# Reading a minibinder interface on a bacterial phosphatase domain

Let us begin with the surface the binder covered: a stretch of loops and helices where acidic side chains lay among leucines, a proline, a phenylalanine and a histidine. Our target was a bacterial phosphotyrosine protein phosphatase I domain-containing protein.

The target sequence: MISKNPRMINVMKSILVLGCDEACHSQMISALLKHITFDRINVQTAVLKEAHTNPFAKKVLQELGININKENPRPVNEFIHSKFDIIITTNEKAKEKVENLLMGATKIHKSFINPLELYDDELDLDASFRELRDSMQEWLNEFVVRHRLSA

The starting minibinder, 67 residues long: LRALRRAIGRVEQAIAELEASGDRSRAAVARLAKLRESLFDLRGFYQAYYDTNQREARRTGKNPKND

Structure prediction before any mutation:
């Protein structure tokens, strides 16, 4: 059988992630989503304000062999004229920020904790960020299936 | 920033309470070491945001009434 070189019009799904900057939600979700989908999806990482790499989030992702990128994610205002298929928001401030923006995209909200706001007697931030990571993985595995984002 | 300050304060308080207890068991020593490590990481993370906010405040308020 002789294979052909068919002309492929490959429309890559585009996702914007916005969440709690201090807990590093958008960076964590973006890194996990890229990992689960083998970088086959265009995922943009946004923040409400200029953010810095959270050392606890970085450590728990490194446990999976995932390194958060070396560049800071960009403010969401840089994306308001861009088109996305899906927008993920992970806290109320993020949801409110894009409520009347980025029309035409499917807006999906999933609340995730901010471990820095936990009033936990143990104050084990490493464990709390690991739990956050695990909950994000569980949700993303189902999210990818639901939205047909994996092979 | 508010959540970071609160987290730092709670860790500082936990350290102070553990030190005041006088508990020298291996569990208490390990707990104190972990709290101190978390505090160091939290303070560095907080400082990064503080420095960024100070630079932006200077830019936005650079010429409120002075040129």
């Amino acid at each position: 059988m002789i294979s052909k070189n068919p002309r492929m019009i490959n429309v890559m799904k585009s996702i914007l992630v916005l969440g709690c900057d201090e807990a590093c939600h958008s960076q964590m979700i973006s890194a996990l989503l890229k990992h689960i989908t083998f970088d086959r999806i265009n995922v943009q990482t946004a923040v409400l304000k200029e953010a810095h790499t959270n050392p606890f989030a970085k450590k728990v992702l490194q446990e999976l062999g995932i390194n958060i990128n070396k560049e800071n994610p960009r403010p969401v205002n840089e994306f308001i004229h861009s088109k996305f298929d899906i927008i993920i928001t992970t806290n109320e401030k993020a949801k409110e920020k894009v409520e009347n923006l980025l029309m035409g995209a499917t807006k999906i909200h999933k609340s995730f904790i901010n471990p820095l706001e936990l009033y936990d007697d143990e104050l084990d931030l490493d464990a709390s960020f690991r739990e956050l990571r695990d909950s994000m993985q569980e949700w993303l595995n189902e999210f990818v299936v639901r939205h047909r984002l994996s092979a | 920033l508010r959540a970071l300050r609160r987290a730092i304060g709670r860790v500082e308080q936990a350290i102070a309470e553990l030190e005041a207890s006088g508990d020298r068991s291996r569990a208490a020593v390990a707990r104190l070491a972990k709290l101190r490590e978390s505090l160091f990481d939290l303070r560095g993370f907080y400082q990064a945001y503080y420095d960024t906010n100070q630079r932006e405040a200077r830019r936005t308020g650079k010429n409120p009434k002075n040129d």

Two binder helices faced this surface. Every structure and binding effect I describe was computed, and none was measured.

## Round 1: K34T

Swapping in K34T left a weaker predicted binder. On the binder's second helix, Lys34 had formed salt bridges with the target's Asp124 and Asp126, whereas threonine found no lasting partner. A short, neutral side chain presumably lacked both the reach and the charge for that acidic pair. The starting design stayed.

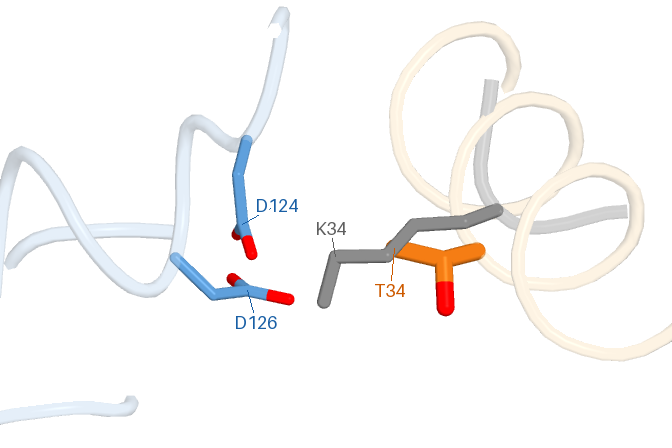
K34T beside target Asp124 and Asp126, with the old side chain gray, the new one orange and target residues blue. These views use one predicted model apiece and draw its polar contacts as dashes; the description keeps to bonds found in a majority of the models.

## Round 2: Y49H

Relative to the starting design, Y49H greatly weakened the predicted association and was dropped. Tyr49, farther along the binder's second helix, had rested against target Ala51 and His52 and hydrogen-bonded to the latter's backbone. The variant could not be placed reliably, so I can only suggest that the smaller ring was a poor stand-in.

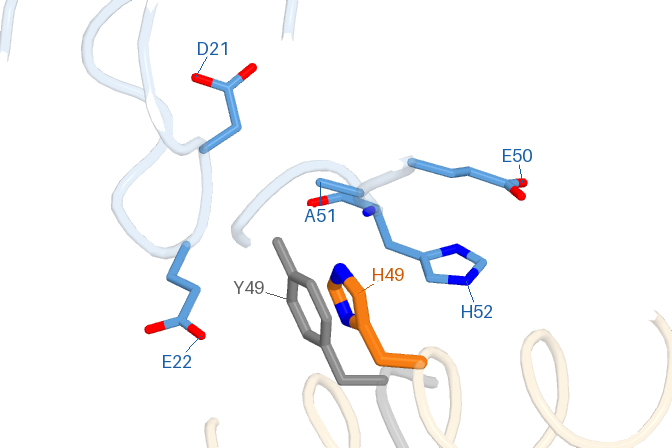
Y49H near target Asp21, Glu22, Glu50, Ala51 and His52.

## Round 3: D41M

The computed effect of D41M on binding was an improvement. Asp41, on the binder's second helix, had touched target Pro55 and Phe56 and formed a salt bridge with Lys59. Methionine kept both ring contacts and gave up the bridge, while binder Leu4 lost touch with target Leu116. Why would that trade pay? Probably those nonpolar rings suited a greasy neighbour better than a carboxylate, which is costly to shield from water. D41M was carried forward.

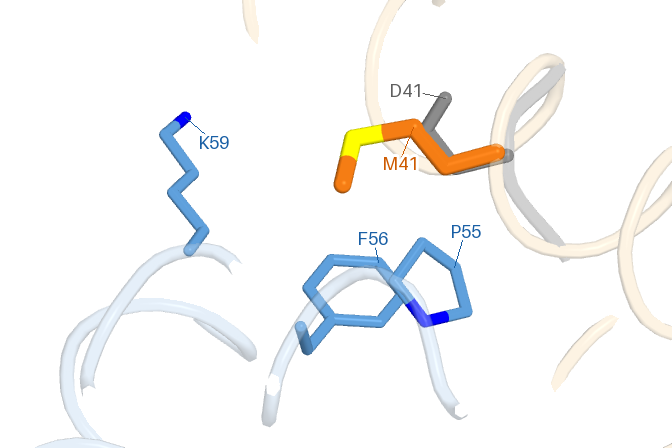
D41M with target Pro55, Phe56 and Lys59.

## Round 4: A3I

Introducing A3I made a stronger binder in the prediction. On the binder's first helix, alanine had reached only target Glu117; isoleucine reached Leu116 too, plausibly burying more hydrophobic surface. Elsewhere, binder Tyr49 gained contact with target Glu22. This substitution was kept as well.

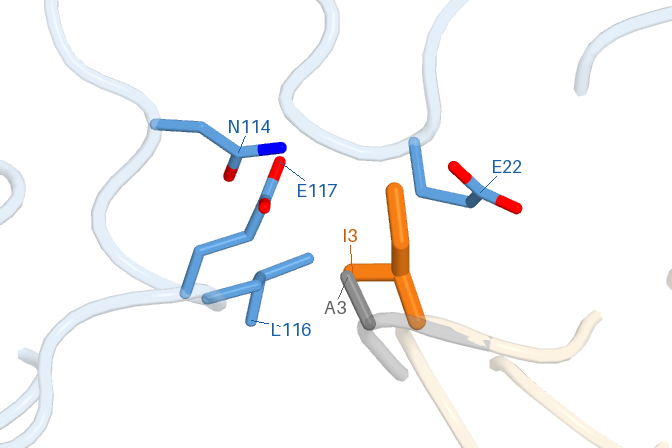
A3I among target Glu22, Asn114, Leu116 and Glu117.

## Round 5: F45M/T52S

Compared with the best design so far, F45M/T52S strengthened the modelled association. Both sat on the binder's second helix. Like phenylalanine, Met45 touched target Glu22, Asn54 and Pro55, but it exchanged His52 and Thr53 for Phe56. Binder Ser52 retained threonine's hydrogen bond to target His52 and also nestled against it.

Meanwhile, binder Glu56 no longer lay near the like-charged target Glu50, and binder Arg31 lost a hydrogen bond to the backbone of target Asp121. A more adaptable fit or less repulsion may have helped, but we cannot credit either substitution alone. Both went forward.

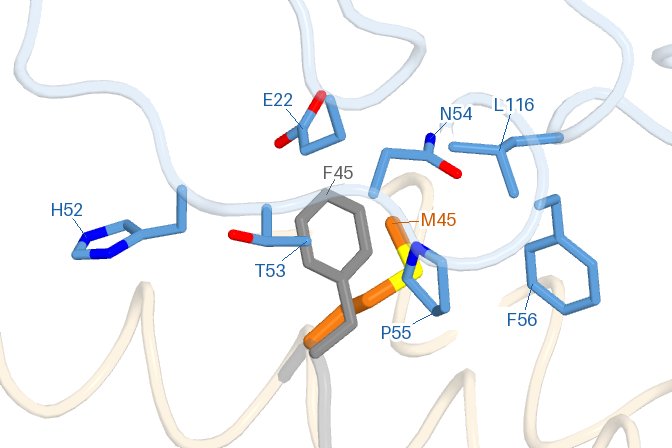
F45M with target Glu22, His52 through Phe56, and Leu116.

## Round 6: I3A

Judged against the best design so far, I3A reduced predicted binding. Back at alanine, this binder position kept target Glu117 but lost Leu116, supporting our reading of round 4. Binder Arg10 also shifted from target Leu118 to Leu123 and lost its salt bridge with Asp121. Isoleucine stayed.

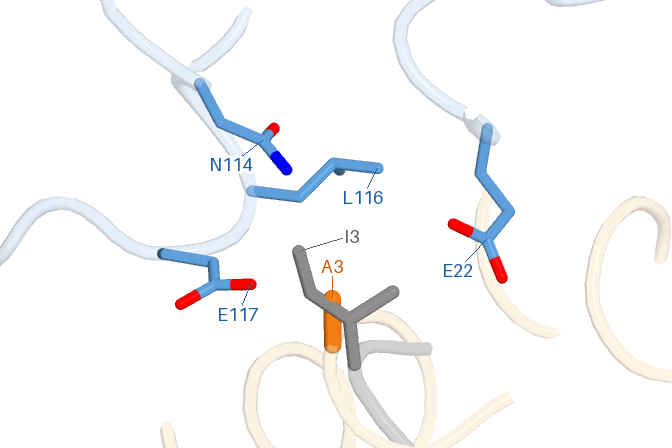
I3A among target Glu22, Asn114, Leu116 and Glu117.

## Round 7: L35F

With L35F swapped in, the design was predicted to bind about equally well. At this site on the binder's second helix, leucine and phenylalanine both leaned on target Leu123. The ring found no additional partner, and leucine was retained.

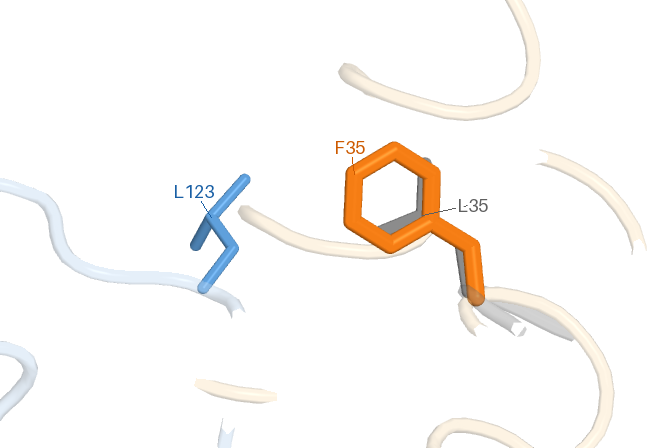
L35F beside target Leu123.

## Round 8: M41V

M41V left the computed association essentially unaltered. Valine covered target Pro55 and Phe56 as methionine had, suggesting that nonpolar character mattered more here than length. Among the shifts elsewhere, binder Asn53 gained a hydrogen bond to target Lys49, and binder Ser52 lost its bond to target His52. Methionine stayed.

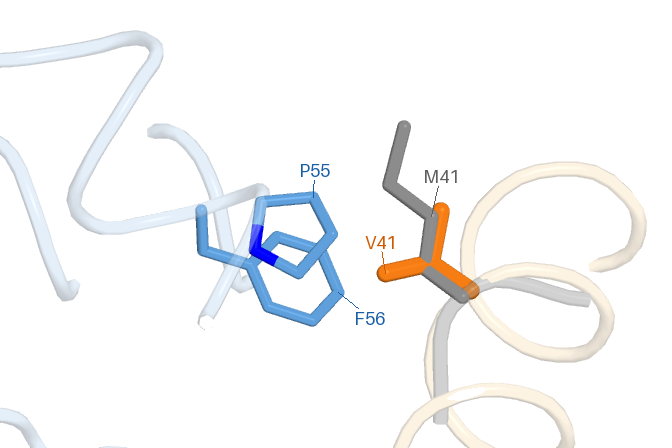
M41V with target Pro55 and Phe56.

## Round 9: L35I

The effect of L35I was a large reduction in predicted binding, and it was discarded. Binder Leu35 had contacted target Leu123, but the variant gave no trustworthy arrangement, so contacts cannot explain the drop. Isoleucine branches next to the backbone, unlike leucine or phenylalanine, and may have disturbed the helix or its packing.

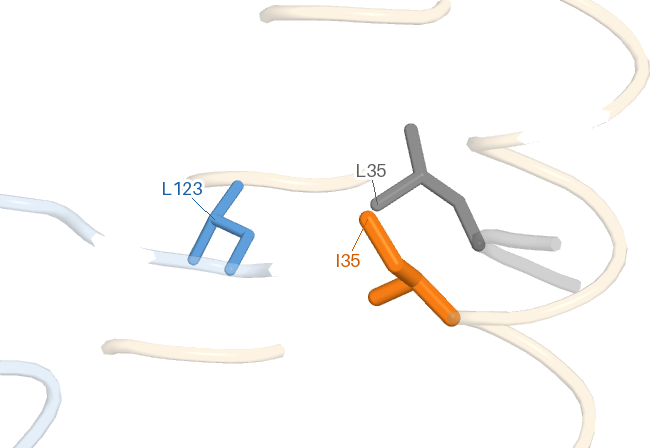
L35I laid onto the earlier design's pose, beside target Leu123.

## Round 10: Y49H

Putting Y49H into the updated design again gave a weaker predicted binder. Binder Tyr49 had touched target Glu22 and His52 and bonded to the His52 backbone; histidine kept only the packing against His52. Binder Ser52 lost its hydrogen bond to that residue too. Tyrosine's reach and hydroxyl probably both contributed, and it remained.

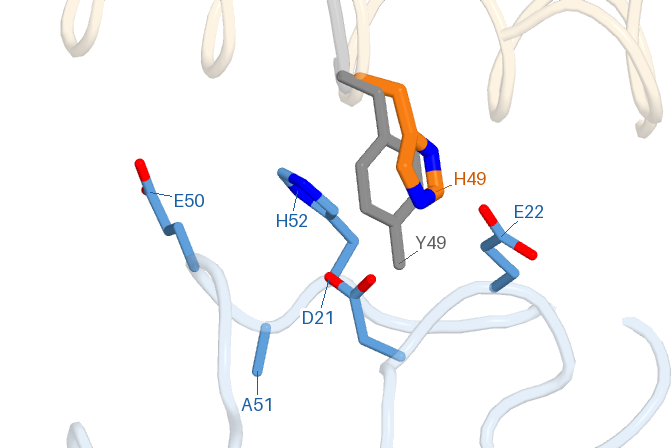
Y49H with target Asp21, Glu22 and Glu50 through His52.

## Round 11: I3F/K34S

Relative to the best design so far, I3F/K34S sharply weakened the predicted association. Binder Phe3 touched target Glu117 but, despite its size, missed Leu116. Binder Ser34 gave up lysine's salt bridge to target Asp124 and its contact with Asp126. The links from binder Arg10 to target Asp121 and from binder Leu35 to target Leu123 went too. The losses echoed rounds 1 and 6, though we cannot apportion the blame. Neither substitution was kept.

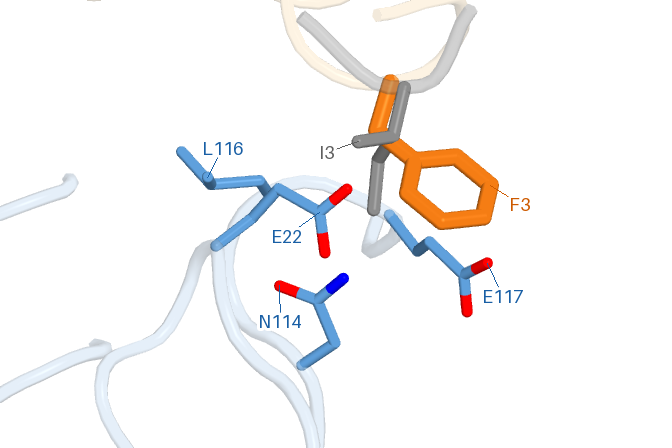
I3F among target Glu22, Asn114, Leu116 and Glu117.

## Round 12: L4F

The modelled effect of L4F on binding was roughly neutral. On the binder's first helix, either side chain lay against target Glu22 and Leu116, so there was apparently room for a ring. Binder Arg10 and Arg31 gained hydrogen bonds to the target backbone, while binder Ser52 lost its bond to target His52. Leucine stayed.

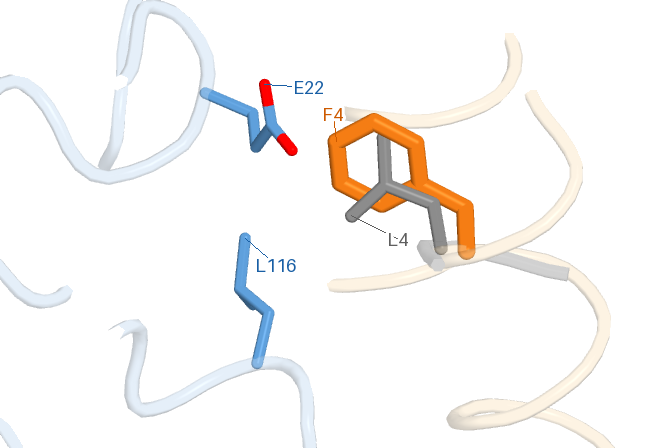
L4F with target Glu22 and Leu116.

## Round 13: R10E/Y49F

Swapping in R10E/Y49F left a much weaker predicted binder, with no dependable placement, and the pair was dropped. Arg10, on the binder's first helix, had touched target Leu118 and paired with Asp121, which glutamate might repel. Phenylalanine at binder position 49 lacked the hydroxyl for bonding to the backbone of target His52. Either change, or both, could have been responsible.

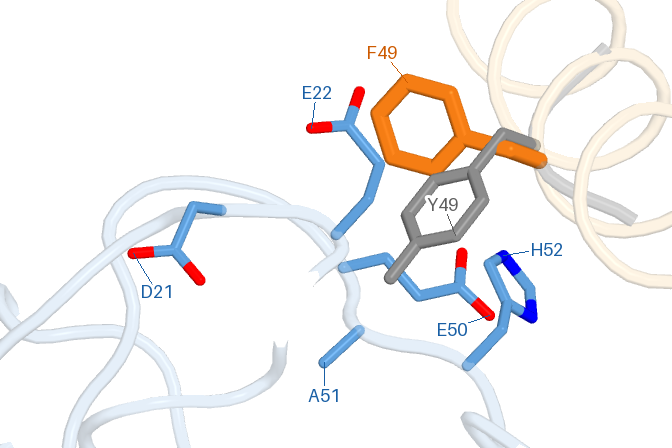
Y49F laid onto the earlier design's pose, near target Asp21, Glu22 and Glu50 through His52.

## Round 14: L35W/E37M

Against the best design so far, L35W/E37M made little difference to the computed association. Binder Trp35 preserved the contact with target Leu123 and added a hydrogen bond to the Glu122 backbone. On the same helix, binder Glu37 had only grazed target Lys59, and methionine made no consistent contact. The added bond, and others from binder Arg10, brought no evident net gain, so neither substitution advanced.

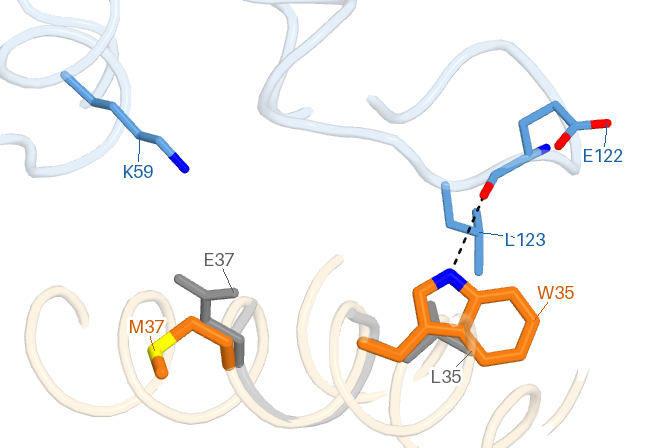
L35W/E37M with target Lys59, Glu122 and Leu123.

## Round 15: I3H/S38R

For I3H/S38R, the predicted effect was a steep reduction in binding. Yet binder His3 still touched target Leu116 and Glu117, adding a hydrogen bond to the latter. On the binder's second helix, Arg38 kept serine's contact with target Phe56, reached Leu125 and bonded to the Leu123 backbone. These contacts did not explain the result. Perhaps burying polar groups among hydrophobic residues cost more than the bonds repaid. The pair was set aside.

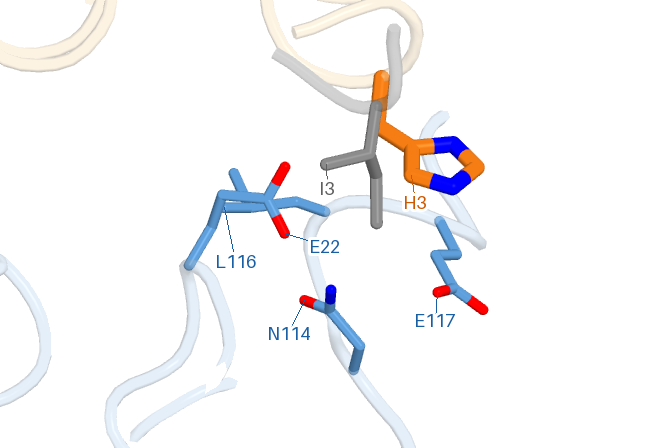
I3H among target Glu22, Asn114, Leu116 and Glu117.

## Round 16: R6N

Introducing R6N gave about as good a binder in the prediction. Arg6, on the binder's first helix, had hydrogen-bonded to the backbone of target Glu117; asparagine held on to nothing. New bonds from binder Arg10 and Arg31 to the target backbone may have compensated. Arginine remained.

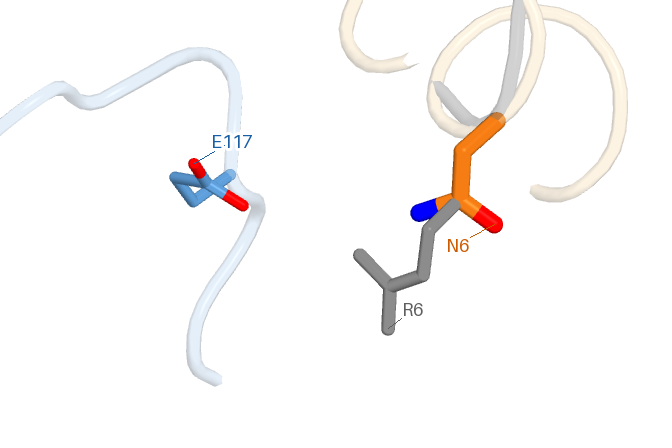
R6N beside target Glu117.

## Round 17: R31Q

Relative to the best design so far, R31Q did not appreciably alter the modelled association. By now Arg31, on the binder's second helix, merely brushed target Leu123, so there was probably little to lose when glutamine made no stable contact. The substitution was not adopted.

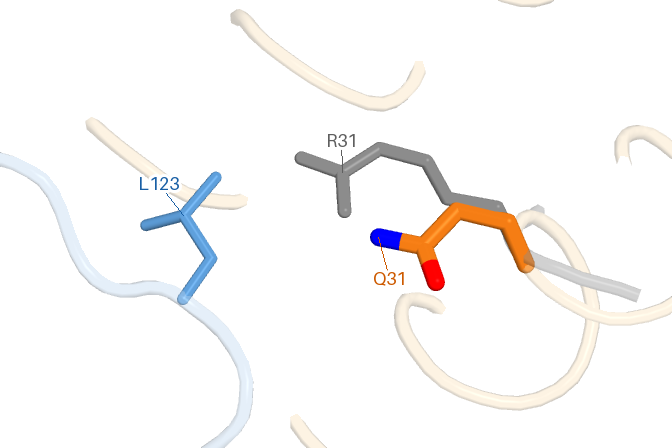
R31Q beside target Leu123.

## Round 18: L42Y

The computed effect of L42Y was a large loss of binding. Leu42, on the binder's second helix, had fitted against target Phe56 and Leu125. The variant's position was too uncertain to interpret, but a bulkier ring with a polar tip plausibly did not suit that hydrophobic spot. Leucine was kept.

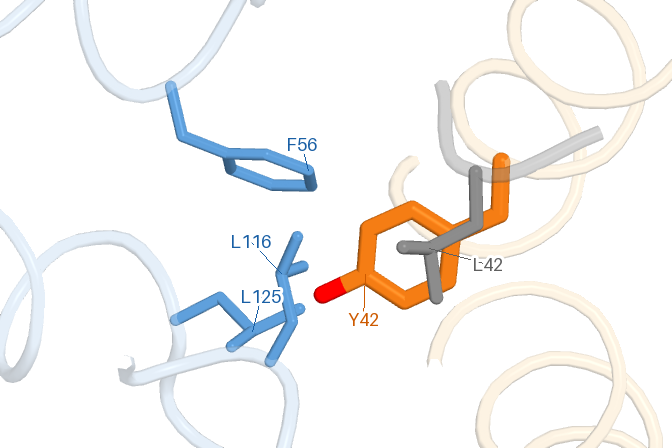
L42Y laid onto the earlier design's pose, with target Phe56, Leu116 and Leu125.

## What this target wanted

The best design overall emerged in round 5. It carried A3I/D41M/F45M/T52S and was predicted to bind far better than the start.

Its sequence: LRILRRAIGRVEQAIAELEASGDRSRAAVARLAKLRESLFMLRGMYQAYYDSNQREARRTGKNPKND

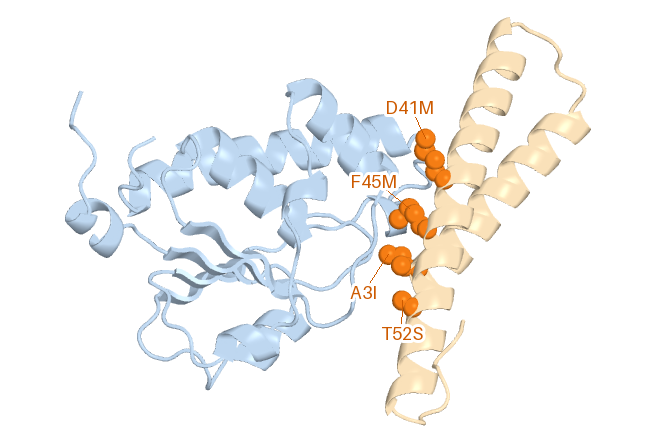
The whole final complex, with the target pale blue, the binder pale orange and the A3I/D41M/F45M/T52S side chains as orange spheres.

So what should you take away? The predictions favored a nonpolar centre: methionine or valine at binder position 41 against target Pro55 and Phe56, and leucine at 42 against target Phe56 and Leu125. Binder Met45 and Ser52 were favored as a pair. On the first helix, isoleucine at 3 outdid alanine, apparently by reaching target Leu116.

Around that centre, they favored binder Lys34 facing target Asp124 and Asp126, and binder Tyr49 bonding to the backbone of target His52. Binder Arg10 near target Asp121 looked worth keeping, though it was never changed alone. Binder positions 4, 6 and 31 tolerated the replacements tried, and 35 accepted aromatic rings.

Within the binder, the predictions argued against a short neutral residue at 34, histidine at 49, isoleucine at 35, tyrosine at 42, and the pairs I3F/K34S, R10E/Y49F and I3H/S38R. They favored side chains whose shape and polarity matched the local surface, and extra contacts alone were no guarantee of that.